Amino acid replacements in a minibinder against YneN

The target is the putative thiol:disulfide interchange protein YneN from Algoriphagus machipongonensis.

Target sequence: MLKDKLEDMEGNAFKLSDSEDQKLVVHFWATWCKPCIEELPALEKAELTLEQNNFRVLLVSEETTEEINDFLEKKKIDLESFRYKEALTNLKIYALPTTFVFNEKGEKTFSKTGRINWGSEEEIQEILNLPK

Starting binder, 94 residues: DYFDDDASDLELYKRLFPEKIKQLRRLKPVIEDEDVSEDDKEMAAAMISAFQSYADDDDDDDDEEYARKYLYHSVKLMEALINYVEMELALESQ

Predicted structure:
């Protein structure tokens, strides 16, 4: 479901083979979401640790790819980004930010509505220790 | 375009924002019912917390267009959540 509705910043569909053998941190945000924006620099720093532990971080917004790219370039955030082509409420996402984590089998192992302190070692360890 | 009639829509959403927060709080017994999933409970609590935090920090926002977008989208999301709670979760608690 989620993979069929994602497109990268060039408009290409997200391919399952691009995430093969990786765990995914899917972080839902919007350019109008103040708490989302405030977390982005810390999430970018945490991405280094997550990547070293075989996680891939995906930023996902329902906004246009142009709006997403322009905003992230202005804010100088370098995170892999995607557009969700439908309303986020179709995923039962009514508040932002929202974070899903998927294991290597594509099963959702974590769901958090609201802020995550990406600078907190304890909160990062919670994600790193999720079931395979 | 989210604000076709910008002046009238903005004033409406400024009034609606706190009203939607109150509506969500009044739905707390429905949300906290034992048959409601923990995900739905967390979502509603986080939404209320996030919007209250924004109200406490509004003096830090110098971009009026950004503030208007946040207000509009927040109200629309709260409306969608309220509808979900009233139409789906309340029926399940019967």
């Amino acid at each position: 479901m989620l993979k069929d509705k994602l497109e990268d910043m060039e408009g290409n569909a997200f391919k399952l083979s691009d995430s093969e053998d990786q765990k995914l941190v899917v972080h839902f945000w919007a350019t109008w979401c103040k708490p989302c924006i405030e977390e982005l620099p810390a999430l970018e720093k945490a991405e280094l640790t997550l990547e070293q532990n075989n996680f891939r971080v995906l930023l996902v917004s329902e906004e246009t790819t142009e709006e997403i790219n322009d905003f992230l370039e202005k804010k100088k955030i370098d995170l892999e980004s995607f557009r969700y082509k439908e309303a986020l409420t179709n995923l039962k996402i009514y508040a932002l930010p929202t974070t899903f984590v998927f294991n290597e089998k594509g099963e959702k192992t974590f769901s958090k509505t609201g802020r995550i302190n990406w600078g907190s070692e304890e909160e990062i360890q919670e994600i790193l220790n999720l079931p395979k | 375009d989210y604000f076709d009639d910008d002046a009238s829509d903005l004033e409406l959403y400024k009034r609606l924002f706190p009203e939607k927060i109150k509506q969500l709080r009044r739905l707390k017994p429905v949300i906290e019912d034992e048959d409601v999933s923990e995900d739905d409970k967390e979502m509603a609590a986080a939404m209320i917390s996030a919007f209250q935090s924004y109200a406490d920090d509004d003096d830090d926002d110098d971009d009026e267009e950004y503030a208007r977008k946040y207000l509009y989208h927040s109200v629309k999301l709260m409306e969608a959540l309220i509808n979900y709670v009233e139409m789906e979760l309340a029926l399940e608690s019967q």

All structures and outcomes given here are model predictions, and none comes from an experiment.

Step 1. Per the model, glutamine in place of Leu81 and phenylalanine in place of Tyr84, both in the binder's third helix, probably lower affinity for the target. Both original residues lie against the target's Tyr94, and Tyr84 also hydrogen-bonds to the target's Lys92. The variant cannot be placed reliably on the target. A more polar neighbor for the ring or the missing hydroxyl could be responsible. The starting design remains the running best.

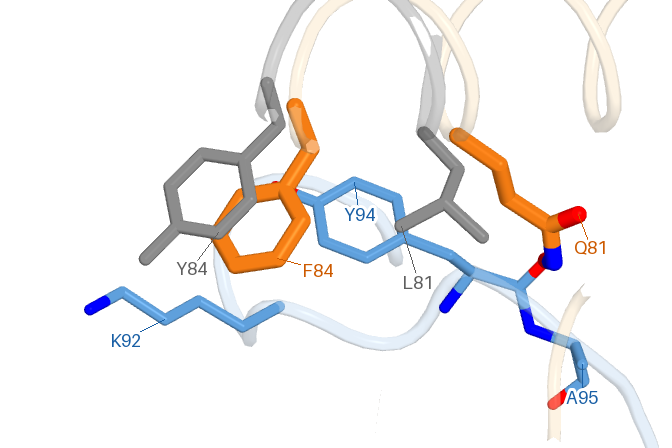
Glutamine in place of Leu81 and phenylalanine in place of Tyr84, with old side chains gray, new ones orange and the target's Lys92, Tyr94 and Ala95 blue. These views use one predicted model apiece and draw its polar contacts as dashes; some don't hold up in repeat predictions, and the text doesn't count them.

Step 2. If the binder takes lysine in place of Met43, serine in place of Met47 and aspartate in place of Tyr70, the target is predicted to find it a looser partner. The two second-helix methionines together cover the target's Tyr94, Ala95 and Thr113, while Tyr70, in the third helix, meets the target's Trp32. No dependable arrangement emerges, plausibly because charged or small polar side chains cover these aromatic rings poorly. None of the replacements is kept.

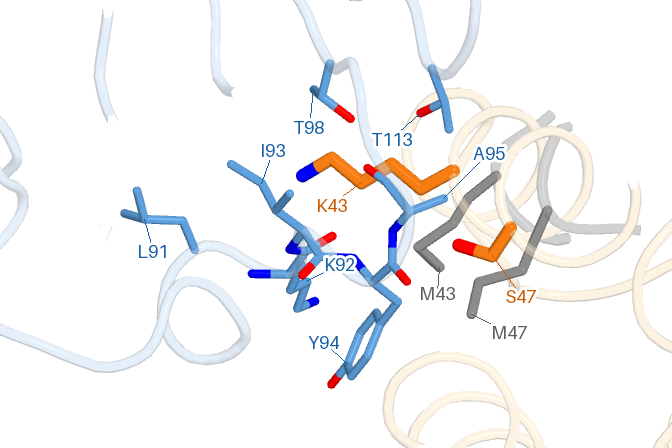
Lysine in place of Met43 and serine in place of Met47, overlaid on the earlier design's pose near the target's Tyr94, Ala95 and Thr113.

Step 3. Put simply, glutamate in place of Asp57 is expected to leave the binder sticking to the target about as before. This loop aspartate only grazes the target's Lys34, and the glutamate makes no lasting contact. Keeping the charge at so marginal a position seems to matter little, and the running best stands.

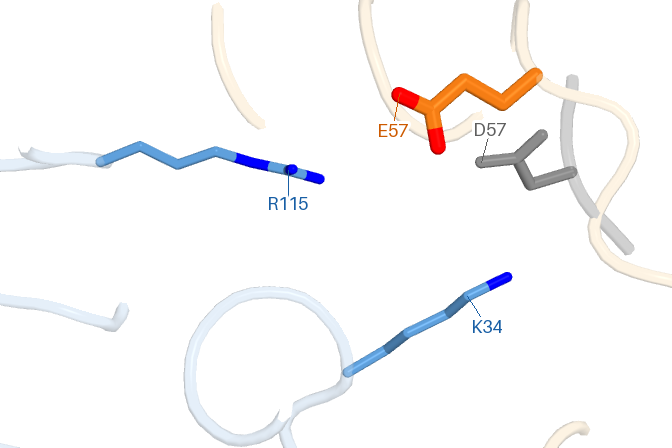
Glutamate in place of Asp57, with the target's Lys34 and Arg115.

Step 4. Isoleucine in place of His73 probably lowers affinity a great deal, according to the model. The histidine, in the binder's third helix, rests against the target's Trp32, and without it the binder's position becomes uncertain. A flat ring may fit against tryptophan in a way that a branched aliphatic side chain cannot, however hydrophobic it is. His73 stays.

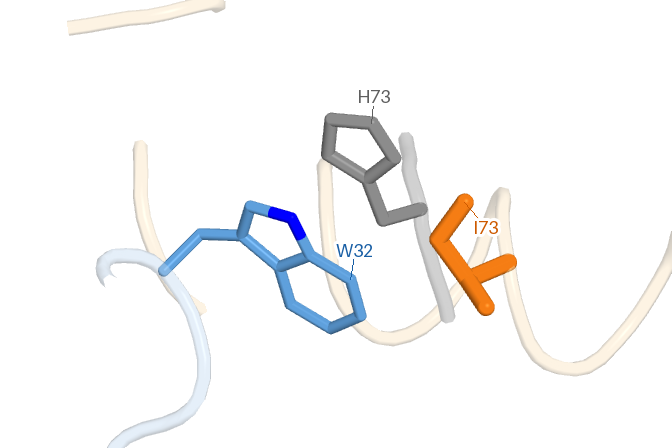
Isoleucine in place of His73, with the target's Trp32.

Step 5. With glutamine in place of Glu42, the binder is predicted to be an essentially unchanged partner. From the second helix, the glutamate brushes the target's Ser111, Lys112 and Thr113, whereas glutamine brushes only Ser111. The negative charge apparently contributes little despite the nearby lysine. The replacement is not carried forward.

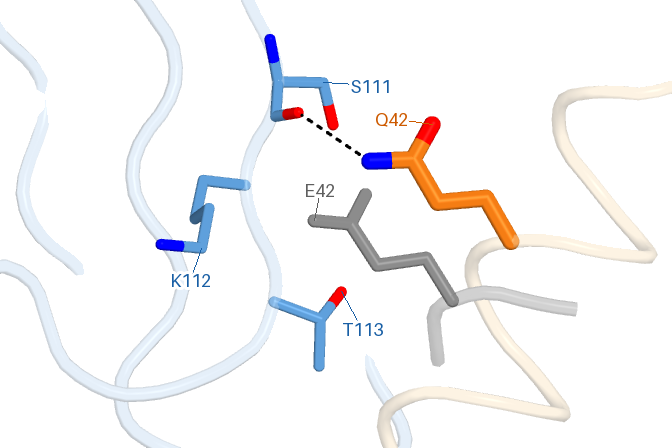
Glutamine in place of Glu42, with the target's Ser111, Lys112 and Thr113.

Step 6. Valine in place of Glu42, tyrosine in place of His73 and lysine in place of Tyr84 are predicted to make the binder stick less tightly. The model gives no trustworthy picture of the new contacts. Tyrosine may be too large for the histidine's spot on the target's Trp32, and lysine puts a like charge where Tyr84 bonded to the target's Lys92. These effects cannot be separated, and all three replacements are dropped.

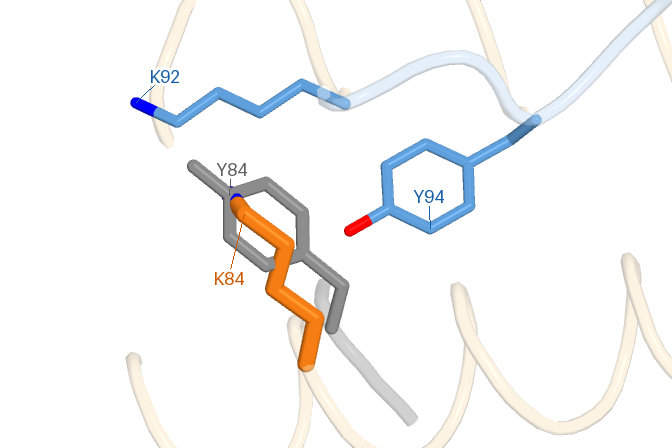
Lysine in place of Tyr84, with the target's Lys92 and Tyr94.

Step 7. Per the model, tryptophan in place of Lys69 probably reduces affinity. This third-helix lysine lies against the target's Trp32, and a long, flexible, positively charged side chain generally suits an indole ring. The variant has no well-defined placement, perhaps because a second rigid indole crowds the site. Lys69 is retained.

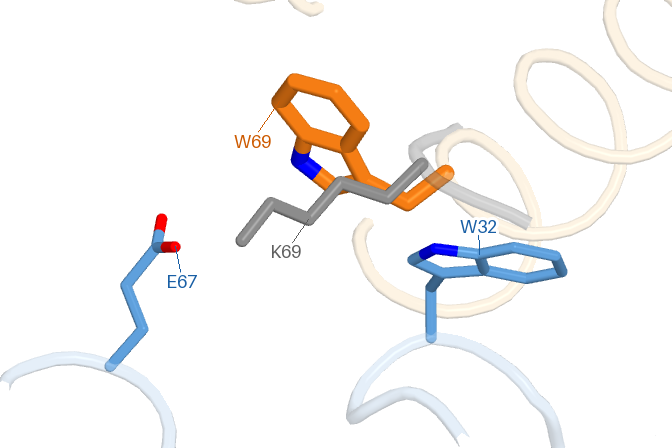
Tryptophan in place of Lys69, with the target's Trp32 and Glu67.

Step 8. If arginine in place of Glu42, tyrosine in place of His73 and glutamine in place of Leu77 are engineered into the binder, the target is expected to find it a looser partner. Leu77, in the third helix, touches both Trp32 and Tyr94 of the target, so a polar amide there could weaken both patches. The new contacts are unresolved, however, and the tyrosine shared with step 6 is also a suspect. The starting design is still the running best.

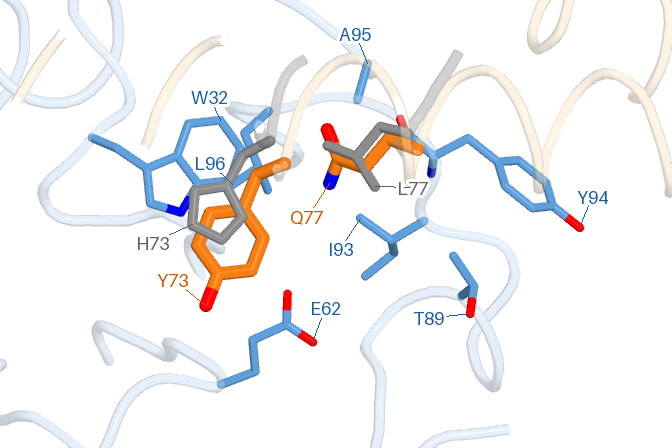
Glutamine in place of Leu77 and tyrosine in place of His73, with target residues including Trp32 and Tyr94.

Step 9. Valine in place of Ala50 and leucine in place of Tyr66 make the binder stick more tightly in the prediction. In the second helix, alanine has no stable contact, while valine just reaches the target's Ala95, Leu96, Thr113 and Gly114. In the third, leucine keeps the contact with the target's Trp32 and adds its Lys34 and Ile37. The binder's Asp61 also gains a salt bridge to that lysine, and its Tyr70 meets the target's Pro35. A closer nonpolar fit may explain the gain, though neither replacement can be credited alone. Both enter the running best.

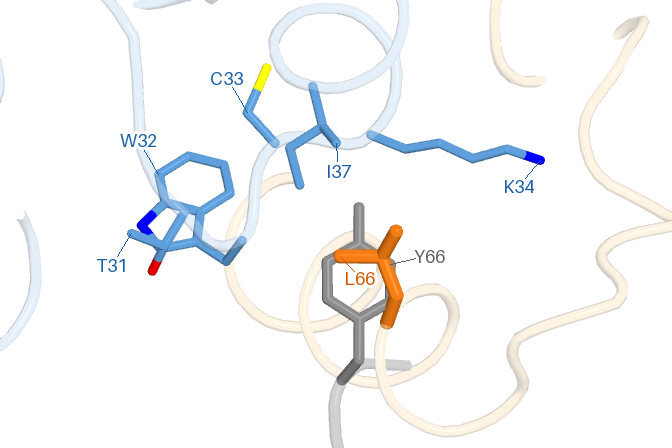
Leucine in place of Tyr66, with target residues including Trp32, Lys34 and Ile37.

Step 10. By the model's estimate, valine in place of Leu77 probably lowers affinity sharply. The complex is too uncertain to show where the valine sits. It is nonpolar but shorter than leucine, so it may fail to span the target's Trp32 and Tyr94, and its branching near the backbone is less suited to a helix. Leu77 stays.

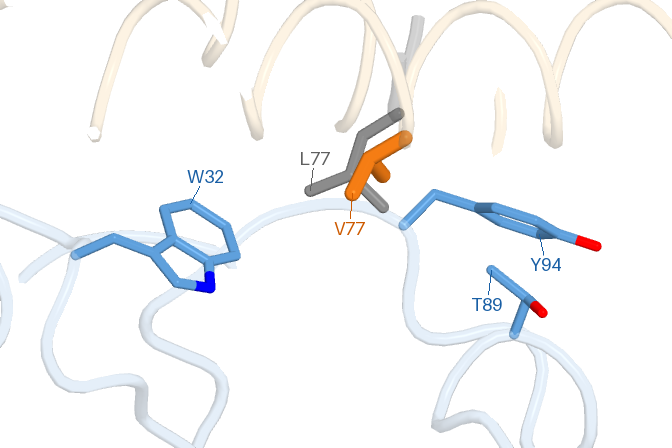
Valine in place of Leu77, with the target's Trp32, Thr89 and Tyr94.

Step 11. Given serine in place of Asp61, lysine in place of Tyr70 and valine in place of Leu77, the binder is predicted to be a much looser partner. The replacements remove the loop's salt bridge to the target's Lys34 and the ring covering the target's Trp32, Cys33 and Pro35, and no reliable arrangement is found. Since the valine alone causes a large loss in step 10, little can be concluded about the other two. The running best is unchanged.

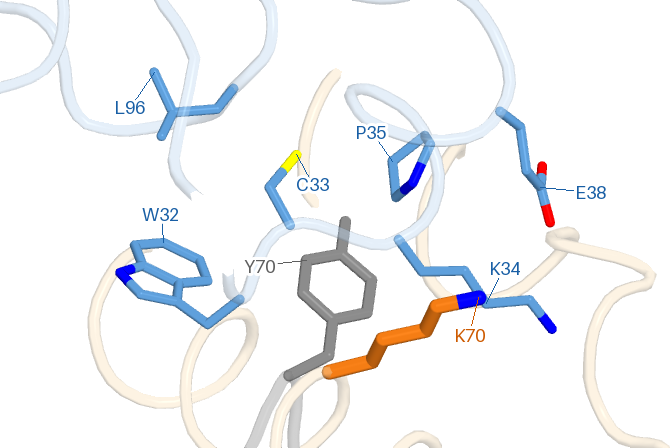
Lysine in place of Tyr70, overlaid on the earlier design's pose near the target's Trp32, Cys33, Lys34 and Pro35.

Step 12. Put simply, asparagine in place of Met47 is predicted to make the binder stick far more tightly. Methionine lies against the target's Tyr94, Ala95 and Thr113. Asparagine still touches Tyr94 and now hydrogen-bonds to the backbone of Tyr94 and Ala95. The binder's Phe51 also comes into contact with that tyrosine, while its Tyr84 loses contact with it. The likely reason for the gain is that this target loop offers backbone groups that a short amide can satisfy better than methionine. Asn47 joins the running best.

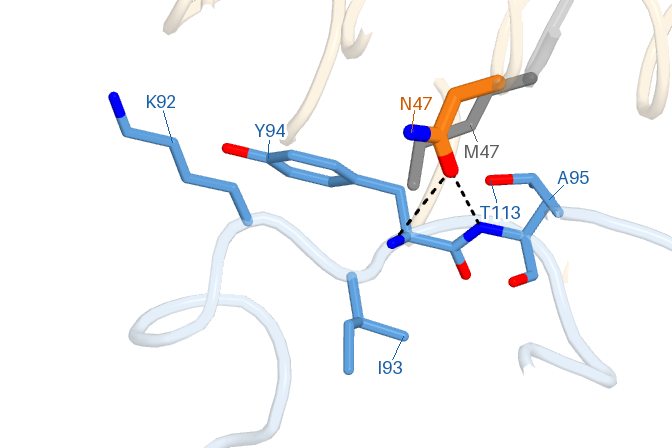
Asparagine in place of Met47, with target residues including Tyr94, Ala95 and Thr113.

Step 13. Per the model, histidine in place of Phe51 and phenylalanine in place of Tyr70 probably leave affinity about the same. In the second helix, histidine trades packing against the target's Tyr94 for a hydrogen bond to its backbone, and the binder's Tyr84 returns to that residue. Phe70 keeps the target's Trp32, Cys33 and Pro35 but loses Lys34. These exchanges may be minor or may offset each other. The pair is not adopted.

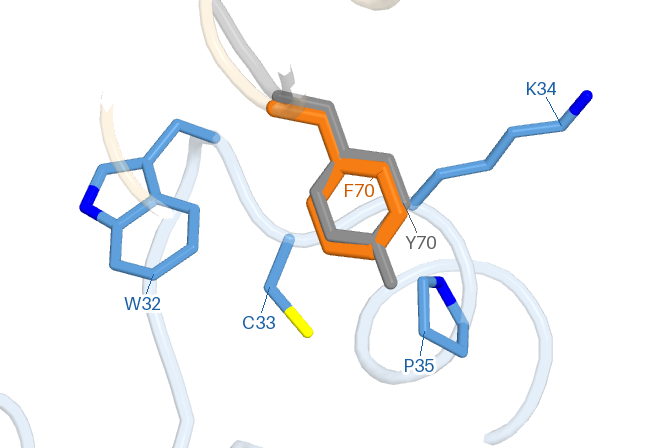
Phenylalanine in place of Tyr70, with the target's Trp32, Cys33, Lys34 and Pro35.

Step 14. If the binder carries phenylalanine in place of Asp61, phenylalanine in place of Tyr70 and asparagine in place of Ser74, the target is predicted to find it a tighter partner. By now Asp61 only skims the target's Lys34, whereas Phe61 settles against it. Phe70 again covers the target's Trp32, Cys33 and Pro35, and Asn74, in the third helix, lightly touches that tryptophan where serine had no consistent contact. Fuller coverage of this part of the target may account for the gain, but no single replacement is isolated. All three are carried forward.

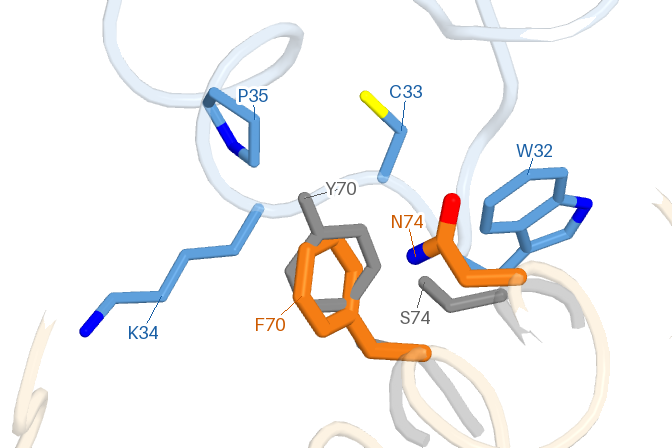
Phenylalanine in place of Tyr70 and asparagine in place of Ser74, with the target's Trp32, Cys33, Lys34 and Pro35.

Step 15. Arginine in place of Lys69 is expected to leave the binder sticking much as before. Arginine keeps the contact with the target's Trp32 and adds a hydrogen bond to its Thr31 and a salt bridge to its Glu63. The extra contacts bring no clear benefit, possibly because they only replace interactions with water. The running best keeps lysine.

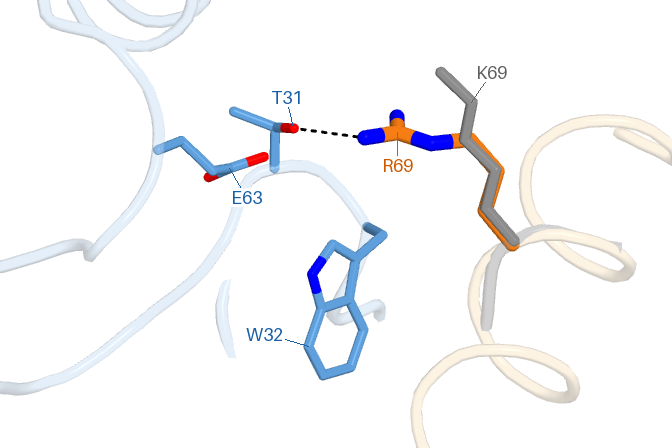
Arginine in place of Lys69, with the target's Thr31, Trp32 and Glu63.

Step 16. According to the model, histidine in place of Phe51, now on its own, probably has little effect on affinity. Both side chains touch the target's Ala95, and histidine again exchanges packing against the target's Tyr94 for a bond to its backbone. The two interactions appear to be worth about the same, and Phe51 stays.

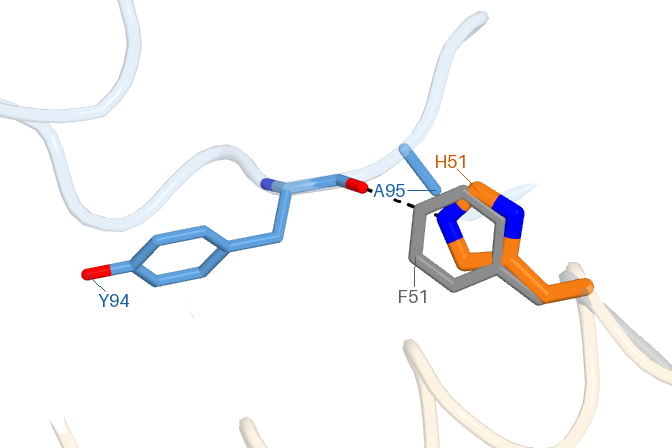
Histidine in place of Phe51, with the target's Tyr94 and Ala95.

The best design overall comes from step 14 and carries Asn47, Val50, Phe61, Leu66, Phe70 and Asn74. It is predicted to bind far better than the starting design, and its interface is modelled with confidence.

Final sequence: DYFDDDASDLELYKRLFPEKIKQLRRLKPVIEDEDVSEDDKEMAAANISVFQSYADDDDDFDDEELARKFLYHNVKLMEALINYVEMELALESQ

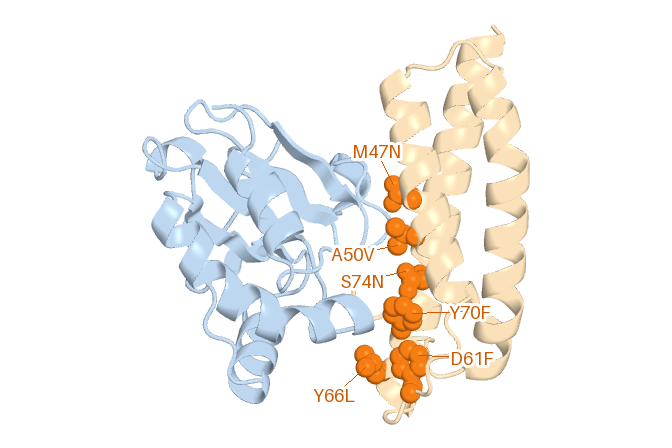
The whole final complex, with the target pale blue, the binder pale orange and the side chains that differ from the start as orange spheres.

The predictions favor a binder that encloses two aromatic residues in the target's loops, Trp32 and Tyr94, with the binder's Leu77 bridging them. Around the tryptophan, they favor histidine at binder position 73, a long positive side chain at 69, an aromatic ring at 70 and leucine at 66. Next to this patch, the target's Lys34 is held by the binder's Phe61 and Leu66 and by a salt bridge from its Asp59.

Around the target's Tyr94, the favored design keeps nonpolar side chains at binder positions 43, 80 and 81 and accepts phenylalanine or histidine at 51. Asparagine at 47, bonded to the backbone of the target's Ala95, gives the clearest single gain. Nearby, the binder's Val50 covers the target's Ala95, Thr113 and Gly114, its Tyr54 bonds to the backbone of the target's Leu96, and its Asp40 and Tyr84 engage the target's Lys92. Support for the new residues at 50, 61, 66, 70 and 74 comes only from combined replacements.

The predictions argue most strongly against isoleucine at binder position 73 and valine at 77, and also against tryptophan at 69, so hydrophobicity appears to be no substitute for shape. Combinations that put charged or polar side chains at 43, 70, 77 or 81, or that replace Tyr84, also fare worse, while conservative replacements at the peripheral positions 42 and 57 make little difference.